Substitutions in a minibinder against nucleoside diphosphate kinase

The target is nucleoside diphosphate kinase: MERTFIMIKPDGVKRKMIGEIFKRFEQKGYKLESIKSLVPGVEIIRKHYKEHVNKPFYKSLEEFMTSGMVIPMVWSGINIISGARKIAGATNPNDADIGTIRGDYATEVDNNLVHTSDSPKSAEEEINTWFDVSELKSSN

The starting binder is: GRYYNFLANFLNAPGQEEKFYRLASVVEKYRGKNIPKMVKELKEVVEEYKDDKVFVKNGERVIELIANPKTSKEVIRDMKQVVYNKDKID

A model of the two together, with the target as the first chain:
């Protein structure tokens, strides 16, 4: 079954949007495989955003992502990588359709509530960045 | 916001991406604080590329907008939005 990485960002947590964001993925029919919470350090953020570390505004992105609690998650489902992207909406909330998380609840690109993986390669890398093998094993 | 299209056209114009990123890096360094020093450094970047008339024209417009208290916050916000969209930061 296809898996993806989904993370509620510090603004999503601070705005008390955890339940609403979670509900949208769960009620779509996707399966939650793993979930945790942490205040990330700079090292994991640099690994997560490694392709952007030398781009303008990266320092602001790093400060934002380390500013409070995040909720990383692993979900599974049919075509979930693309489906989760559609539920989240466009990265720039001004381009996100109404009915998507960002279209309904965000107005700023740097406060856009949620992250979802954009490809199977990114999903695998992001899952392994945020979760250890022991955190990915389900109880039977 | 109202400067987004100007900044997007600037960033996407031929030969301008790296130079635009030089301006954006100065803006990030100051994060909208200490506008006089930020403006001074932005002018230094524009002077470095003085032979590129497209960059000089657009860079001076950015500096004008940043130096004006009524427009500074909005143009800085739009600059970040344009970069995030270009770089697909999610």
């Amino acid at each position: 079954m296809e898996r993806t990485f989904i993370m509620i960002k510090p603004d999503g947590v601070k705005r008390k949007m955890i339940g609403e964001i979670f509900k949208r993925f769960e009620q779509k029919g996707y399966k939650l495989e793993s979930i945790k919470s942490l205040v990330p350090g700079v090292e994991i953020i640099r690994k997560h955003y490694k392709e952007h570390v030398n781009k303008p505004f990266y320092k602001s992105l790093e400060e934002f992502m380390t500013s409070g609690m995040v909720i990383p998650m692993v979900w599974s489902g049919i075509n979930i990588i693309s489906g989760a992207r559609k539920i989240a909406g466009a990265t720039n909330p001004n381009d996100a359709d109404i009915g998507t998380i960002r279209g309904d609840y965000a107005t700023e690109v740097d406060n856009n509530l949620v992250h979802t993986s954009d490809s199977p390669k990114s999903a695998e890398e992001e899952i392994n960045t945020w979760f250890d093998v022991s955190e990915l094993k389900s109880s039977n | 916001g109202r400067y987004y299209n100007f900044l997007a056209n600037f960033l996407n114009a031929p030969g301008q991406e790296e130079k635009f990123y030089r301006l954006a890096s100065v803006v990030e360094k100051y994060r909208g604080k200490n506008i006089p020093k930020m403006v001074k450094e932005l002018k230094e970047v524009v002077e470095e590329y003085k032979d590129d008339k497209v960059f000089v024209k657009n860079g001076e417009r950015v500096i004008e907008l940043i130096a004006n208290p009524k427009t500074s916050k909005e143009v800085i916000r739009d600059m970040k939005q344009v970069v995030y969209n270009k770089d697909k930061i999610d």

All structures here are computed models, and the binding outcomes drawn from them are predictions rather than measurements.

The binder mutant Y4N+E28M+Q81Y is predicted to bind far worse than the starting design, our baseline. Methionine still touches target F57 but cannot replace the glutamate's hydrogen bonds to target K59 and S60. Binder position 81 trades target V109 for N92, and binder A24 and M79 come off target F57, suggesting that the whole interface shifts.

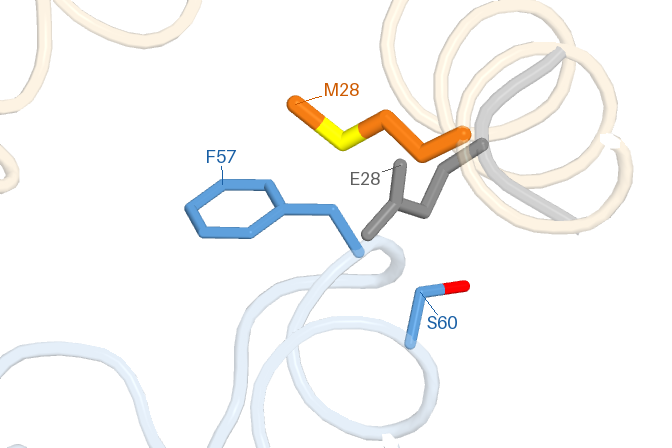
E28M near target F57 and S60, with the old binder overlaid on the new pose, the old side chain gray, the new one orange and target residues blue. Here and below, any dashes link polar atoms that lie close in one sampled model; a bond that most other predictions lack is treated as absent in the text.

Per the model, V83Y+D90N probably lowers affinity. The binder's terminal D90 forms salt bridges with target R85 and R102, which neutral asparagine reduces to a hydrogen bond with R102. Lost charge is a plausible cause, though the bulkier binder Y83 also spreads from target F57 onto K55 and P56.

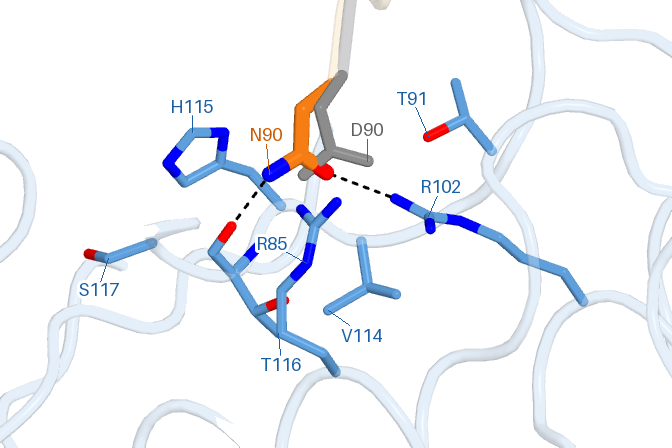
D90N among target R85, T91, R102 and H115.

Y21R+A24M is expected to show much weaker binding than the baseline. Binder Y21 rests on target P56, and the small A24 fits against target P56 and F57. The mutant cannot be placed reliably, so crowding by methionine and loss of the aromatic contact are only inferences.

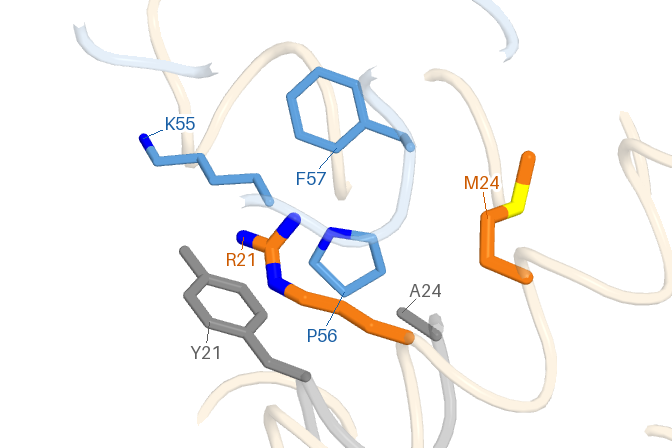
Y21R+A24M beside target K55, P56 and F57.

Under E28D+K88G, the predicted interface becomes stronger, and this mutant is the new baseline. The shorter aspartate hydrogen-bonds to the backbone of target F57 in place of K59 and S60, while binder Y84 gains hydrogen bonds to the backbone of target F57 and L61. Binder K88 only grazed target H52, and glycine may let the tail settle, but either substitution could be responsible.

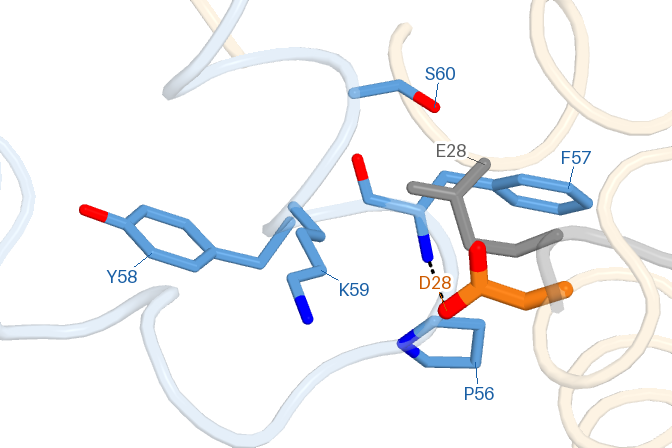
E28D against the target stretch from P56 to S60.

Think of D28W+R31K+D90Y as a large predicted downgrade. The model finds no convincing placement for it. Large aromatics replace two binder aspartates, one bonded to the backbone of target F57 and the other paired with target R85 and R102, which probably spoils both fit and charge pairing.

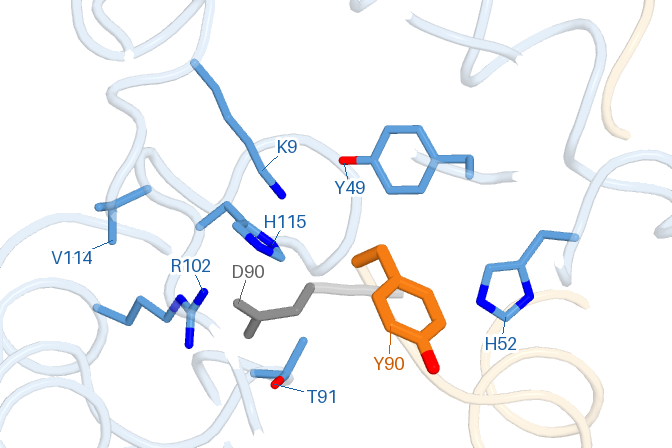
D90Y with target K9, Y49, R102 and H115.

For Y21R+S25A+V27R, the computed verdict is strongly detrimental, with no dependable binding geometry. Binder Y21 and V27 cover target P56 and F57 respectively, whereas S25 hardly reaches the target. Two arginines are probably poor partners for those nonpolar rings.

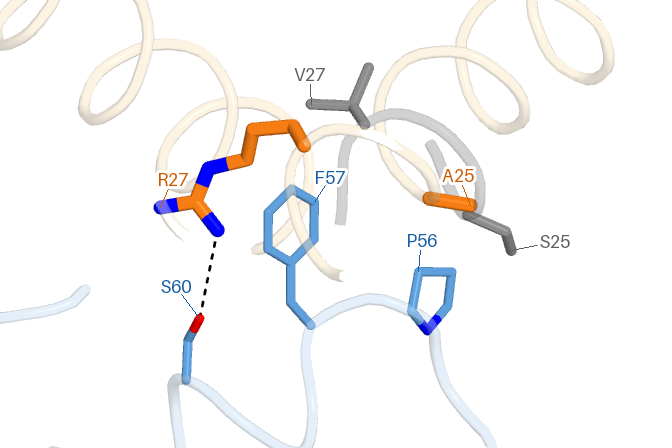
S25A+V27R near target P56, F57 and S60.

In the model, K57R+D87L looks like neither a better nor a worse binder, so the baseline stays. Binder position 57 makes no lasting target contact. Leucine gives up the aspartate's salt bridge to target K55 and its contacts with target H52, yet still lies against the lysine, suggesting that this charge pair is dispensable.

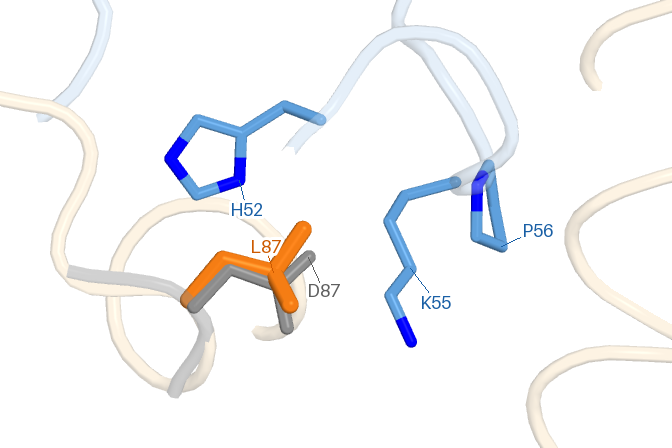
D87L beside target H52, K55 and P56.

R2P+P14G+N85D probably leaves predicted affinity unchanged, and it is not carried forward. The first two substitutions sit in binder loops that do not engage the target. Binder D85 gains a hydrogen bond to target N92 but lies near the negative target D95, so the effects may cancel.

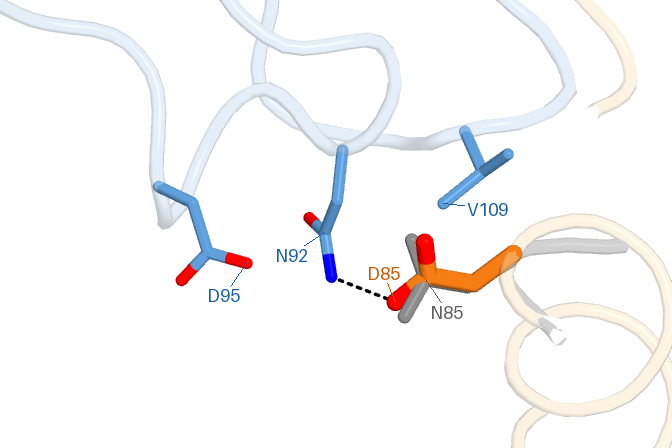
N85D with target N92, D95 and V109.

Q81F+D90V is expected to bind much more weakly than the baseline, and its position on the target is uncertain. Binder Q81 hydrogen-bonds to target V109 and D110, while binder D90 pairs with the target's arginines. Hydrophobic side chains can do neither job, which likely explains the loss.

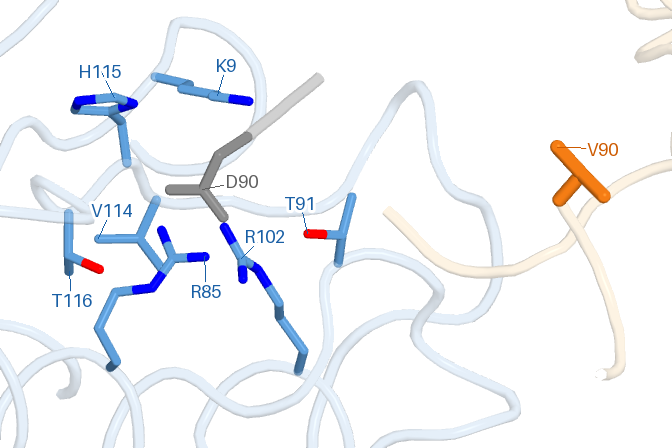
D90V overlaid on the earlier design's pose, with target K9, R85, R102 and H115.

With Q81Y+V83A, the modelled interface becomes weaker. Tyrosine hydrogen-bonds to target E108 and D110 but loses the glutamine's hold on the backbone of target V109 and D110. Alanine still meets target F57, though with less nonpolar surface to offer than valine. Either change could account for the drop.

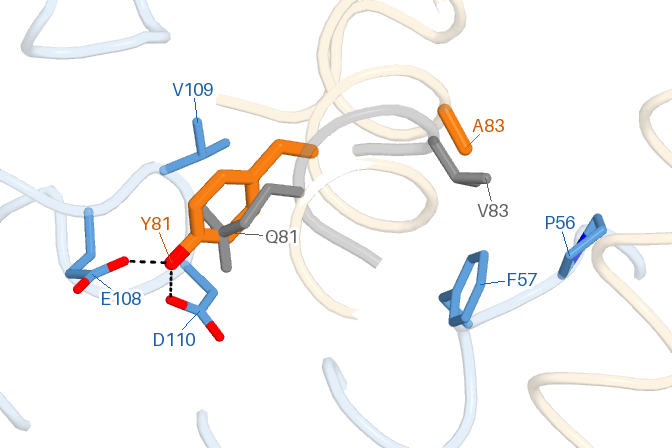
Q81Y+V83A with target F57, E108, V109 and D110.

Read M79W+K80R+D87N as a predicted downgrade. Binder W79 and R80 keep contact with target F57, and the salt bridge to target D110 survives. Asparagine loses the charge pair with target K55, but so did leucine without evident cost. The contacts offer no clear explanation.

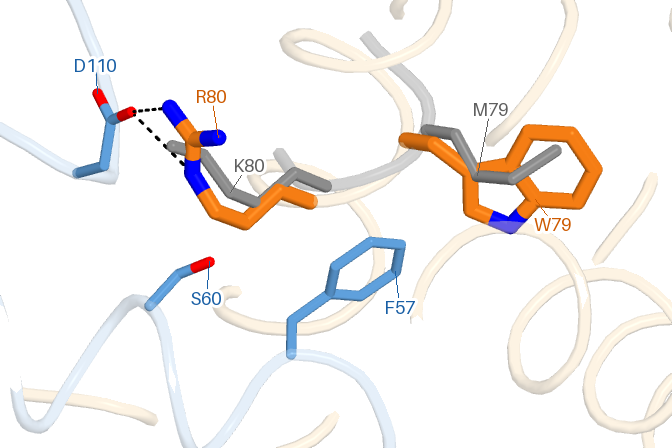
M79W+K80R against target F57, S60 and D110.

The computed verdict on R31K+A67G+N85E is detrimental. Lysine preserves the salt bridge to target E63 and adds a hydrogen bond to target S60. Glutamate sits by target N92 and D95, much as the tolerated aspartate did. These contacts leave the loss unexplained, although glycine might loosen the binder's fourth helix, away from the interface.

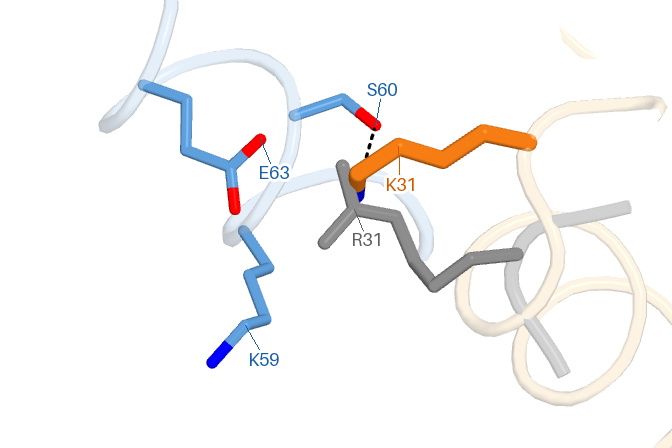
R31K near target K59, S60 and E63.

D28Y+Q81S+D90S looks like a far worse binder in the model, which cannot settle on a complex. The three original side chains make polar contacts with the target's F57 backbone, D110 and arginine pair, respectively. Tyrosine is probably too bulky for the first site, and the short, uncharged serines are unlikely to satisfy the others.

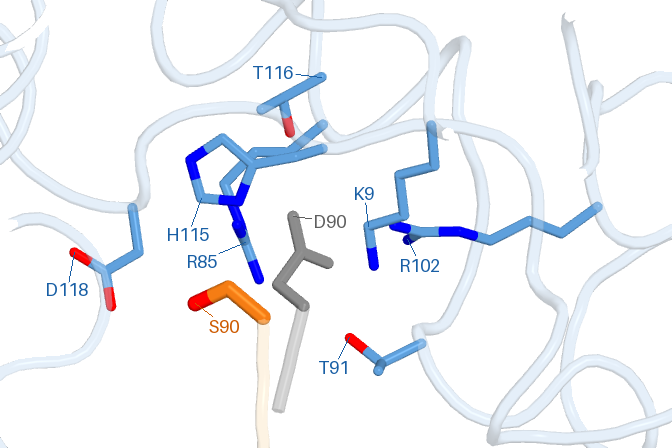
D90S among target K9, R85, R102 and H115.

Per the model, Y3F+V82A+D87L probably boosts affinity, and it becomes the baseline. Binder positions 3 and 82 have no persistent target contact before or after, and leucine again rests on target K55. Since D87L was neutral alongside K57R, the other two substitutions may help through the binder's own packing, but the contacts do not establish this.

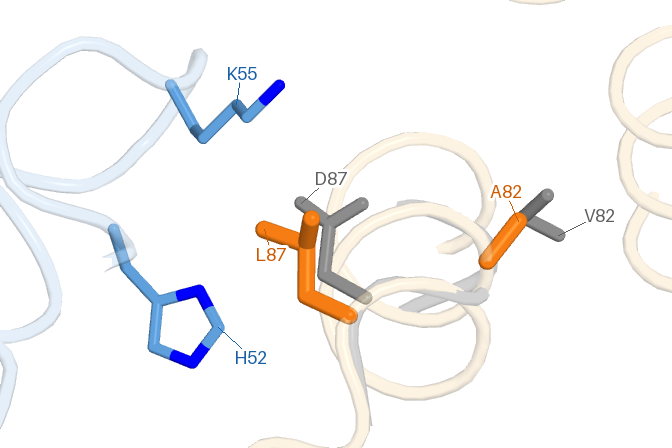
V82A+D87L with target H52 and K55.

V27R+L87R is predicted to show much weaker binding than this baseline, and it yields no trustworthy arrangement. In the baseline geometry, one arginine would replace valine against target F57, and the other would face the positive target K55. Lost nonpolar packing and charge repulsion are both plausible.

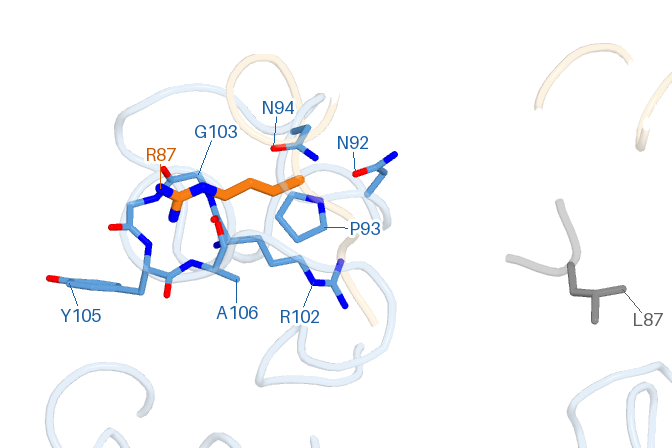
L87R overlaid on the earlier design's pose, with target N92, P93, R102 and Y105.

Under K80N+N85H+D90F, the computed interface becomes much weaker. Binder N80 loses the salt bridge to target D110, and binder F90 loses those to target R85 and R102. Phenylalanine finds new packing around target K9, L61 and F64, and histidine against target T91 and N92, but this apparently cannot replace the charge pairs.

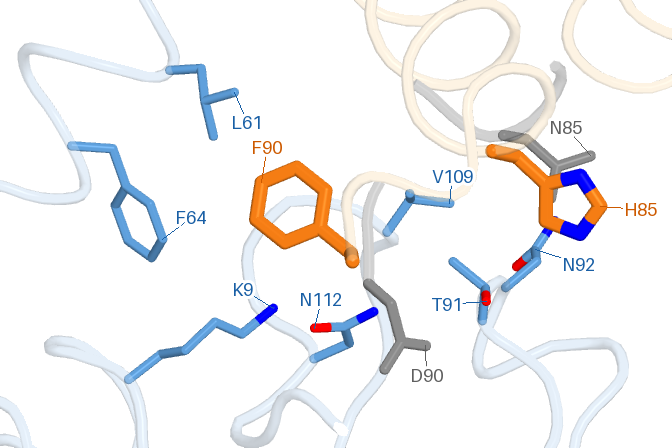
N85H+D90F with target K9, L61, F64, T91 and N92.

Think of Y84M+L87Y as a large downgrade to predicted binding. Binder Y84 spans target F57, L61, V109 and D110 and hydrogen-bonds to the backbone of the first two. Methionine keeps only the packing on those two. That seems the likelier cause, although binder Y87, which now reaches target H52 and P56, may contribute.

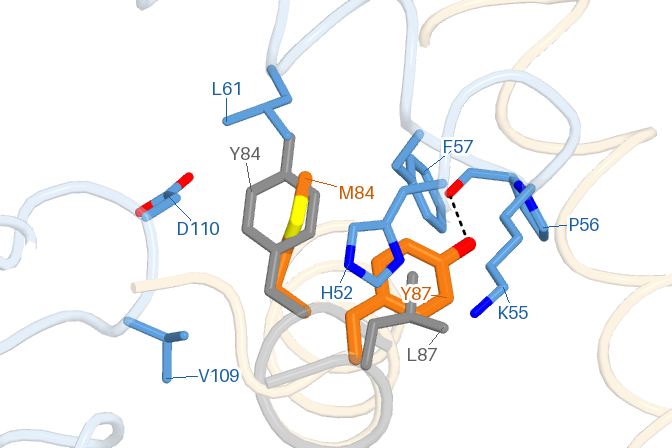
Y84M+L87Y with target H52, K55, F57, L61 and V109.

For N85Y+I89T, the model's verdict is strongly detrimental. Tyrosine finds no stable partner, and the smaller, polar threonine keeps target L61 but lets go of H52. Hydrogen bonds from binder Y4 to target N92 and from the binder's D90 backbone to target Y49 also disappear, suggesting that isoleucine helps position the tail.

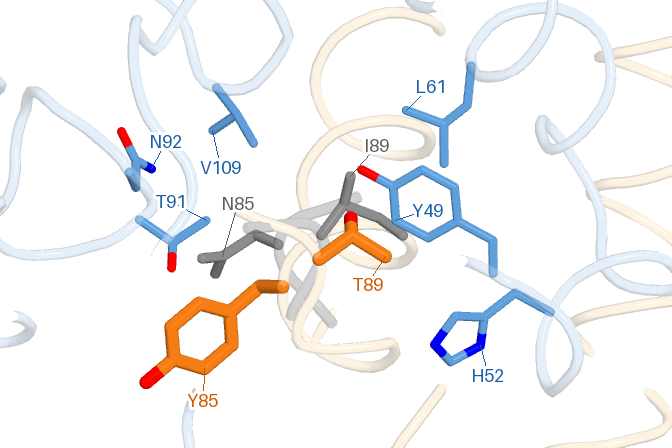
N85Y+I89T with target Y49, H52, L61 and N92.

The best design carries Y3F+E28D+V82A+D87L+K88G and is predicted to bind far better than the start, with a confidently modelled interface. Its sequence is: GRFYNFLANFLNAPGQEEKFYRLASVVDKYRGKNIPKMVKELKEVVEEYKDDKVFVKNGERVIELIANPKTSKEVIRDMKQAVYNKLGID

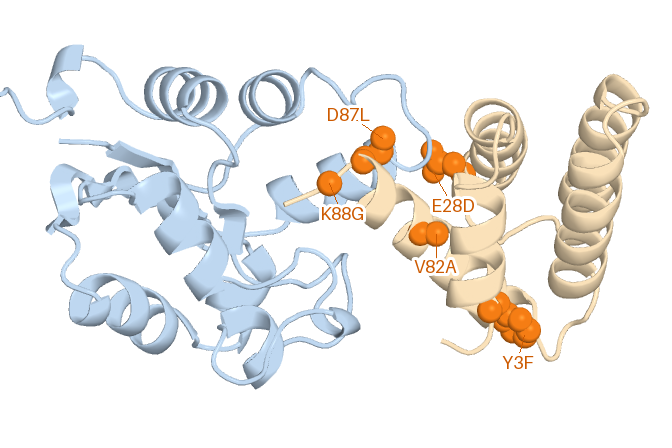
The whole final complex, with the target pale blue, the binder pale orange and side chains that differ from the start as orange spheres.

The predictions favor a close, largely nonpolar fit around target P56 and F57, supplied by binder Y21, A24 and V27 on the second helix and M79 and V83 on the fifth. Beside this patch they favor side chains that hydrogen-bond to the target backbone: the binder's short D28, polar Q81 and aromatic Y84. Binder R31, R77 and K80 supply positive partners for target E63, E108 and D110. At the binder's tail, leucine serves at 87, glycine is accepted at 88, and hydrophobic I89 leads into an acidic D90 that pairs with target R85 and R102.

Because substitutions always come in groups, individual preferences remain inferences. The most consistent is to keep binder D90, since every mutant replacing it fares worse, as does every mutant replacing binder Q81. The predictions also argue against arginine at binder positions 21, 27 and 87, bulky side chains at 24 and 28, and trading the polar contacts of binder K80 or Y84 for packing alone.